User: The target is a Streptomyces STAS domain-containing protein: MGTRIALSPGGRAATLTVDSDIDDRARPGIESAAARLPFTVRYLTLDLARVDFVDSSLLHVLRTVDLSVSGRGGLLRVRGLRPQPSRLLTLAADLWPEARWQAYAATAGSN

The starting nanobody, numbered sequentially, is: QVQLQESGGGLVQPGGSLRLSCAASGTNVKLTIMGWYRQAPGKERELVASIAGDVAIRYAESVEGRFTISRDNVKNTLYLQMNSLKPEDTAMYYCRDPLRDSWGQGTQVTVSS

Advisor: All structures and binding changes here are predicted, not measured.

User: The binder's Ser50, in CDR2, rests against the target's Leu95 and Trp96. Is S50G likely to make the binder stickier?

Advisor: No, likely less sticky. Glycine loses Leu95 and only grazes Trp96, so even serine's small side chain seems to provide useful packing.

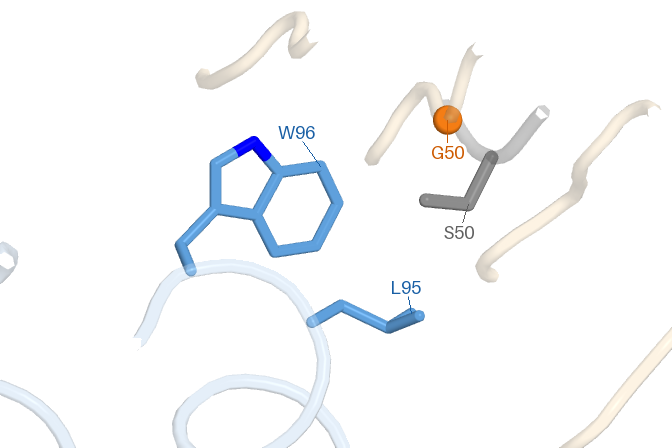
S50G beside the target's Leu95 and Trp96, with the old side chain gray, the new orange and target residues blue. These views use one predicted model apiece and draw its polar contacts as dashes; the description keeps to bonds found in a majority of the models.

User: The binder's Arg58, in CDR2, lies against the target's Trp96 and Pro97 and forms a salt bridge with Glu98. Will the target be bound less tightly after R58Y?

Advisor: Yes, far less tightly, the prediction says. No reliable pose emerges, though losing arginine's charge and flexible reach may matter here.

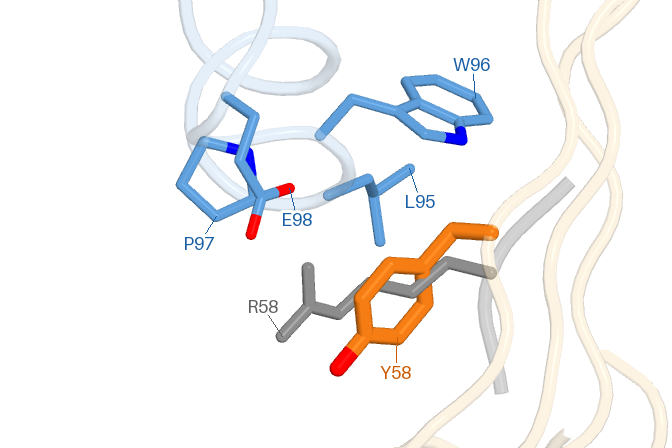
R58Y with the target's Trp96, Pro97 and Glu98.

User: The binder's Ile57 hydrogen-bonds through its backbone to the target's Trp96. Would I57W together with R58Y mature affinity?

Advisor: No, predicted affinity erodes sharply, and the pose is again uncertain. R58Y does that alone, so tryptophan's own effect is unknown.

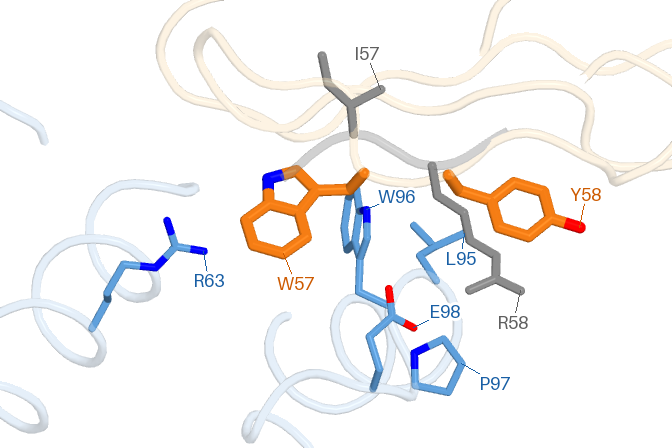
I57W and R58Y laid onto the incumbent's pose, near the target's Arg63, Trp96 and Glu98.

User: Which direction does binding move with I57V, at that same backbone contact?

Advisor: Nowhere; predicted binding stays about flat, and the incumbent remains. Valine loses the hydrogen bond and just brushes the target's Trp96, suggesting that bond contributes little.

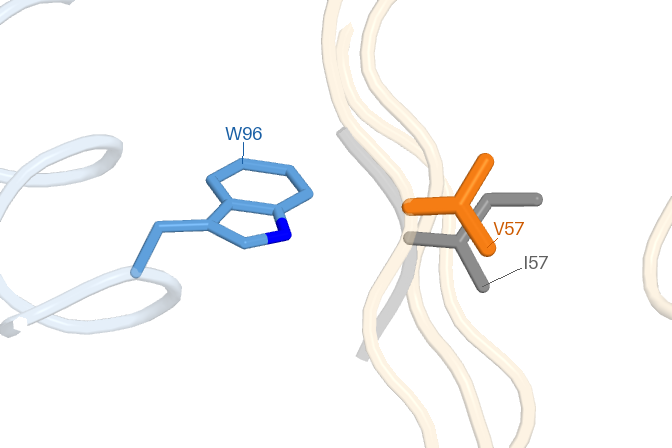
I57V near the target's Trp96.

User: In CDR2, Ile51 grazes the target's Trp96 and Ala52 sits against it. Any binding benefit from I51F with A52R?

Advisor: None. The pair is a large predicted liability, with no dependable pose. Two bigger side chains may crowd the loop, but neither can be singled out.

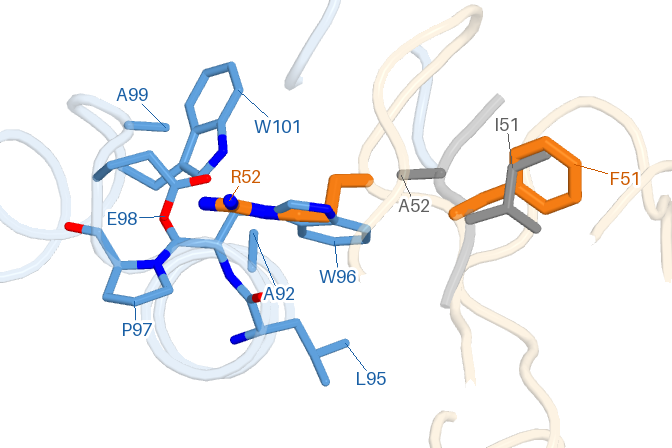
I51F and A52R laid onto the incumbent's pose, near the target's Leu95, Trp96 and Trp101.

User: Leu31, in CDR1, touches the target's Asp24 and Asp55 and makes backbone hydrogen bonds to Ser56. Ala56, in CDR2, touches the target's Trp96. Is L31G with A56I likely to make the binder stickier?

Advisor: Yes, likely stickier, and this mutant becomes the incumbent. Gly31 keeps the backbone bonds, while Ile56 reaches the target's Leu59, His60, Trp96 and Trp101. The binder's Ser50 and Ala52 gain hydrogen bonds to Trp96 and His60, respectively. Isoleucine plausibly fills a hydrophobic hollow, though the edits share the credit.

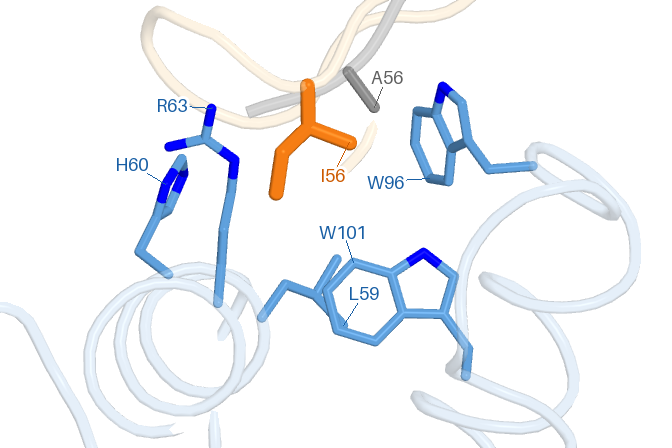
A56I among the target's Leu59, His60, Trp96 and Trp101.

User: The binder's Arg58 now hydrogen-bonds to the target's Leu95 backbone, still touching Trp96 and Pro97. Leu99, in CDR3, contacts the target's Leu88 and Leu91. Will the target be bound less tightly after R58A with L99P?

Advisor: Yes, much less tightly in the model, with no trustworthy pose. Alanine lacks arginine's reach and proline constrains the backbone, so either could be responsible.

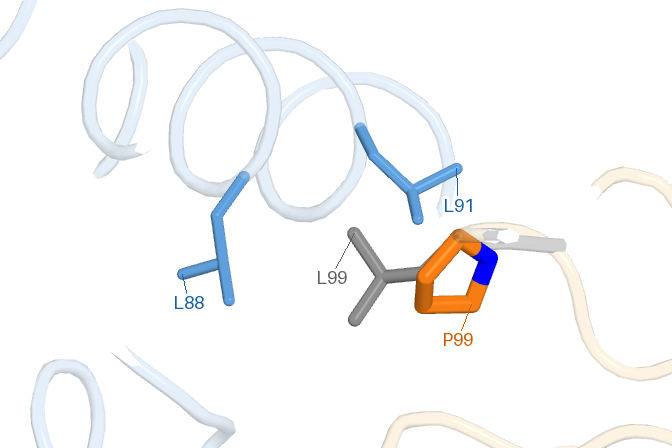
L99P laid onto the incumbent's pose, near the target's Leu88 and Leu91.

User: The binder's Ala52 touches the target's Trp96 and bonds through its backbone to His60. Would A52S mature affinity when paired with R58I, at the Leu95–Pro97 contact?

Advisor: No, computed affinity erodes badly, and the pose is unresolved. Isoleucine cannot supply arginine's side-chain hydrogen bond, but serine's part is unknown.

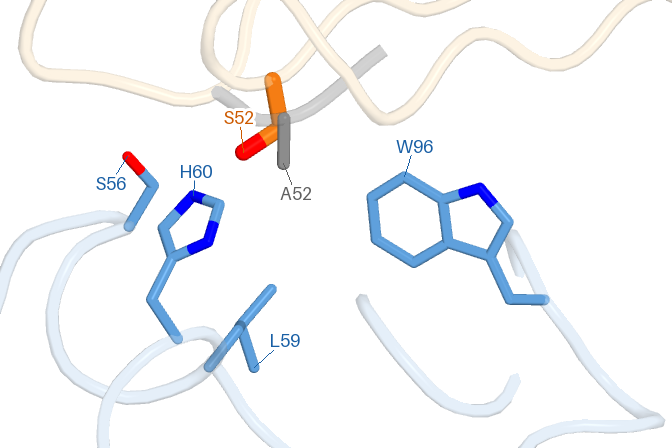
A52S near the target's Leu59, His60 and Trp96.

User: Which direction does binding move when R58D alone replaces that arginine?

Advisor: Steeply downward, as predicted. Aspartate keeps only the target's Trp96, losing Pro97 and the Leu95 bond. It is probably too short, and its negative charge may clash with the target's nearby Asp94 and Glu98.

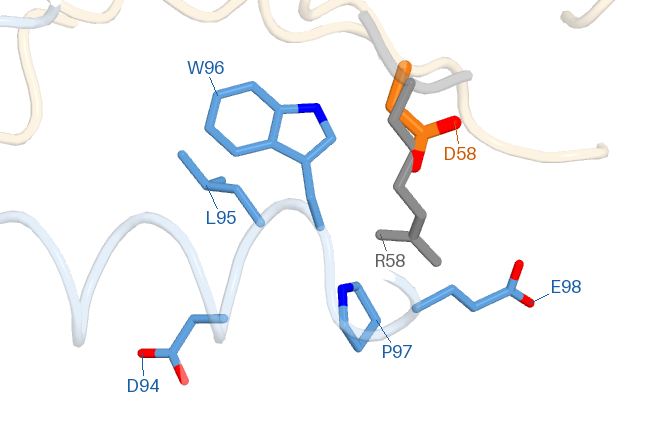
R58D beside the target's stretch from Asp94 to Glu98.

User: Pro98, in CDR3, leans on the target's Leu91. Any binding benefit from P98Y?

Advisor: Yes, a predicted benefit, making this the incumbent. Tyrosine spans the target's Leu91 and Leu95, its broad ring probably covering more of that nonpolar helix face. The binder's Lys30 also gains a backbone bond to the target's Ser56, while Leu99 trades the target's Leu91 for Asp55.

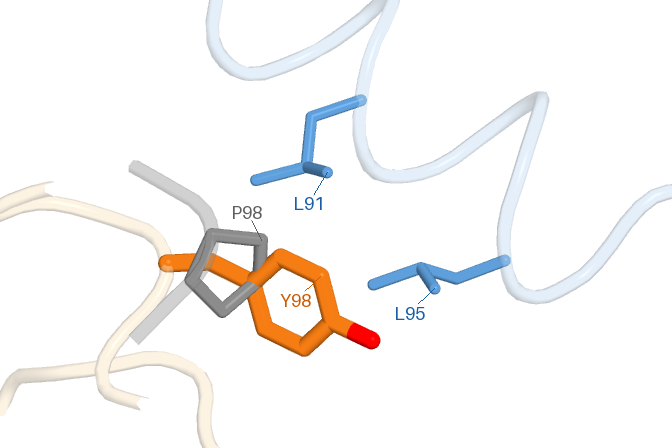
P98Y against the target's Leu91 and Leu95.

User: The binder's Gly31 bonds to the target's Ser56, and Tyr98 covers those two leucines. Is G31L with Y98G likely to make the binder stickier?

Advisor: No, likely far less sticky. Leu31 regains the target's Asp24 and Asp55, but Gly98 loses Leu95 and hardly reaches Leu91. Removing the ring is a plausible cause, although the edits are not separated.

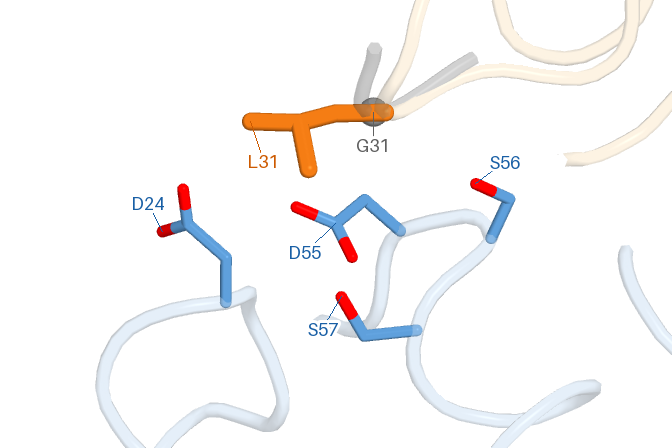
G31L near the target's Asp24, Asp55 and Ser56.

User: The binder's Leu99 touches the target's Asp55 and Leu88. Will the target be bound less tightly after L99R?

Advisor: Yes, the model has it far less tightly bound. Arginine gives up both contacts and lies against the target's Phe53 instead. Despite the nearby aspartate, this spot seems to prefer nonpolar packing to a positive charge.

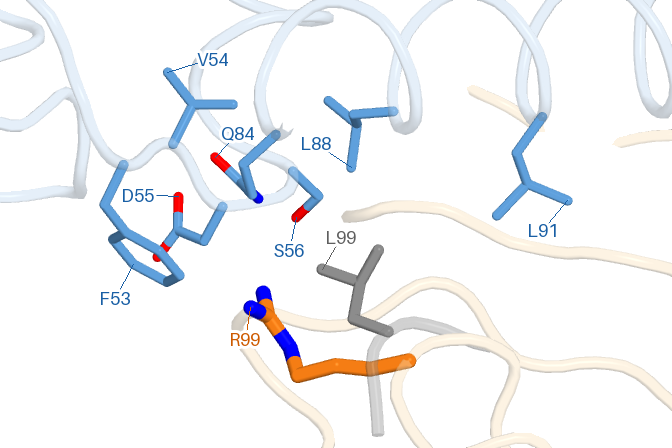
L99R near the target's Phe53, Asp55 and Leu88.

User: Gly53, in CDR2, skims the target's His60, and Arg58 still holds Leu95 through Pro97. Would G53Q with R58Y mature affinity?

Advisor: No, predicted affinity stays about flat, so the incumbent stands. Tyr58 makes only glancing contact, while Gln53 hydrogen-bonds to the target's Ser56 and touches Ser57 and His60. Glutamine may offset the loss of arginine, though the earlier edits could also make tyrosine more tolerable.

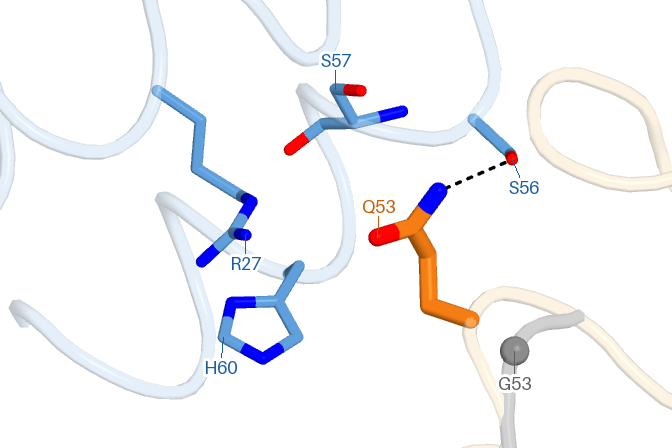
G53Q beside the target's Ser56, Ser57 and His60.

User: The binder's Ile56 nestles among the target's Leu59, His60, Trp96 and Trp101. Which direction does binding move with I56H?

Advisor: Far downward in the prediction. Histidine keeps both tryptophans and hydrogen-bonds to Trp101, but loses Leu59 and His60. A flat polar ring apparently fills this space less well than a branched hydrocarbon.

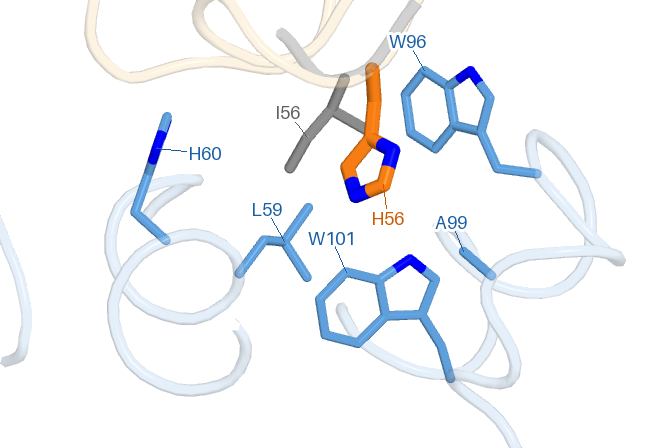
I56H among the target's Leu59, His60, Trp96 and Trp101.

User: The binder's Ile51 has only a faint contact with the target's Trp96. Any binding benefit from I51T?

Advisor: Yes, a predicted benefit, and it becomes the incumbent. Threonine's contact is just as faint. The binder's Ala52 recovers a backbone bond to the target's His60, lost with P98Y, while Ser50 packs less against Trp96. The loop may settle differently, but the contacts don't clearly explain the gain.

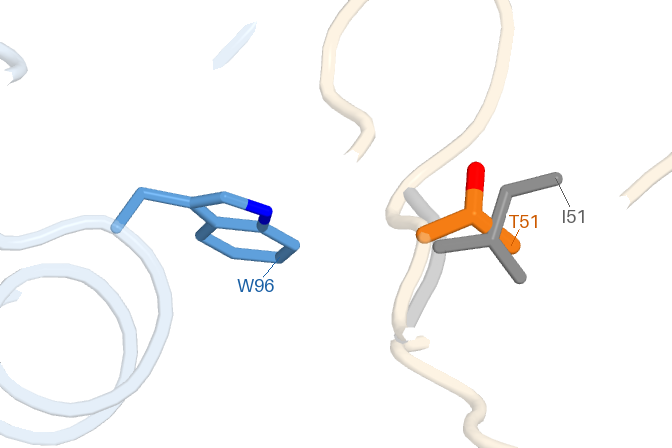
I51T near the target's Trp96.

User: Ile56 still touches the target's Leu59, His60 and both tryptophans. Is I56N likely to make the binder stickier?

Advisor: No, likely much less sticky. Asparagine hydrogen-bonds to the target's Trp101 but loses Leu59 and His60, even as the binder's Arg58 regains its salt bridge to Glu98. These polar gains seem unable to repay the lost hydrophobic packing.

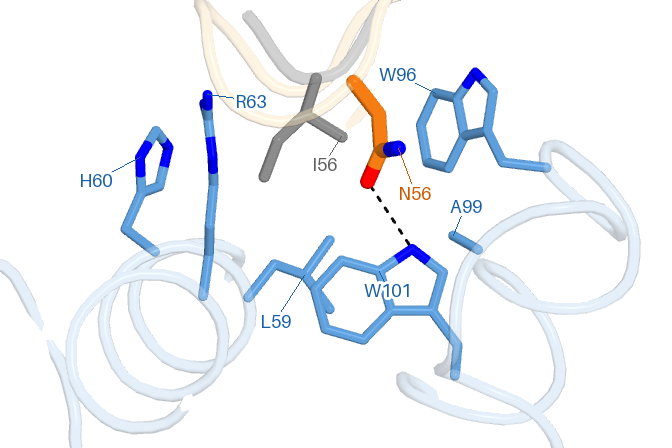
I56N among the target's Leu59, His60, Trp96 and Trp101.

User: Lys30, in CDR1, forms a salt bridge with the target's Asp24 and a backbone bond to Ser56. Arg58 holds the target's Leu95 through Pro97. Will the target be bound less tightly after K30T with R58M?

Advisor: Yes, less tightly in the model. Thr30 keeps the backbone bond but loses Asp24, and Met58 retains only Trp96. Both edits remove a positive charge near acidic target residues, so either may contribute.

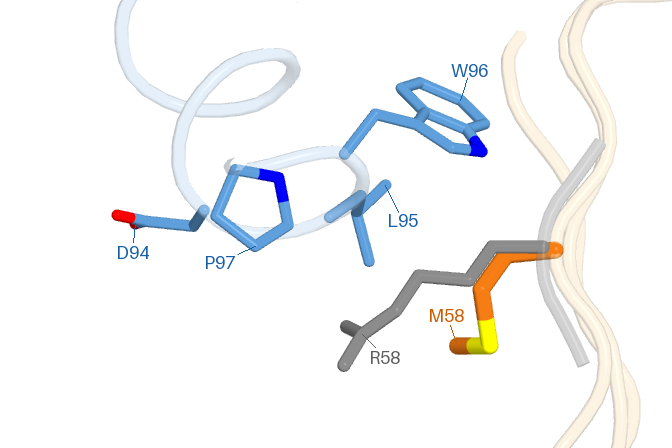
R58M near the target's Leu95, Trp96 and Pro97.

User: Would I56P, replacing the isoleucine among the target's Leu59, His60 and tryptophans, mature affinity?

Advisor: No, predicted affinity erodes severely. Proline touches only Trp96, and the binder's Ala52 loses its contact with that residue. The small, rigid ring probably underfills the hollow and may distort CDR2.

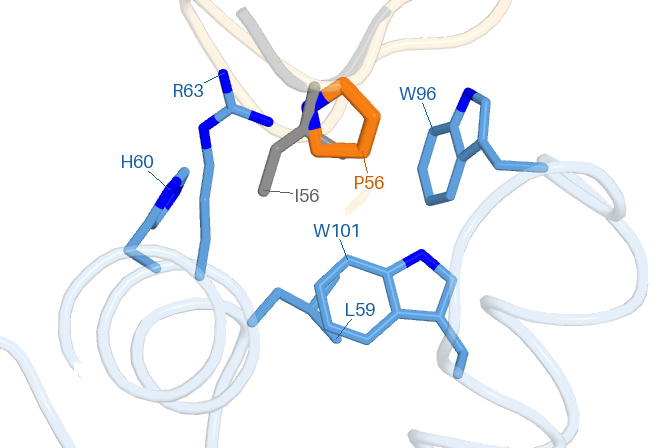
I56P near the target's Leu59, His60, Trp96 and Trp101.

User: Which design is best overall, and what does this target want?

Advisor: The best carries L31G, I51T, A56I and P98Y. It has a confidently modelled interface and far better predicted binding than the start: QVQLQESGGGLVQPGGSLRLSCAASGTNVKGTIMGWYRQAPGKERELVASTAGDVIIRYAESVEGRFTISRDNVKNTLYLQMNSLKPEDTAMYYCRDYLRDSWGQGTQVTVSS

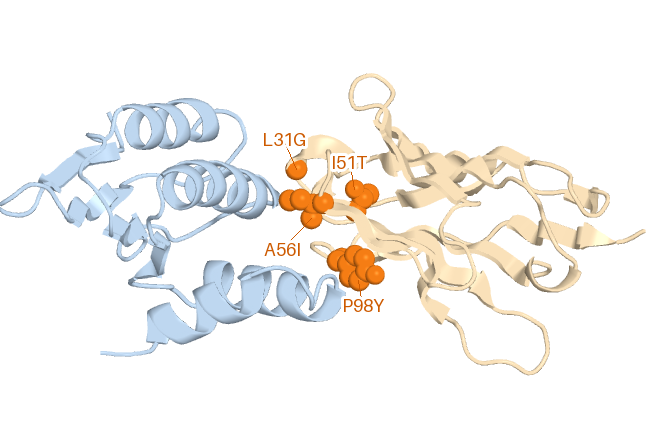
The final complex, with the target pale blue, the binder pale orange and the changed side chains as orange spheres.

The predictions favor nonpolar coverage around the target's Trp96 and its helical leucines. Binder position 56 wants a branched hydrophobic side chain such as isoleucine, reaching Leu59, His60 and both tryptophans. Tyrosine at binder position 98 covers Leu91 and Leu95, leucine at 99 meets Leu88, and Ile33 touches Leu59, Leu91 and Trp96.

Polar contacts surround this patch. The binder's Arg58 bonds to the target's Leu95 backbone, and Ser50 to Trp96. The backbone of binder positions 30 to 32 holds the target's Ser56, with Lys30 pairing with Asp24. Threonine is favored at binder position 51, for unclear reasons.

In the binder, the predictions argue against histidine, asparagine or proline at 56, arginine at 99, glycine at 50 and aspartate at 58. Arginine remains the safest choice at 58, since the only mutant that replaces it without a predicted loss also carries G53Q.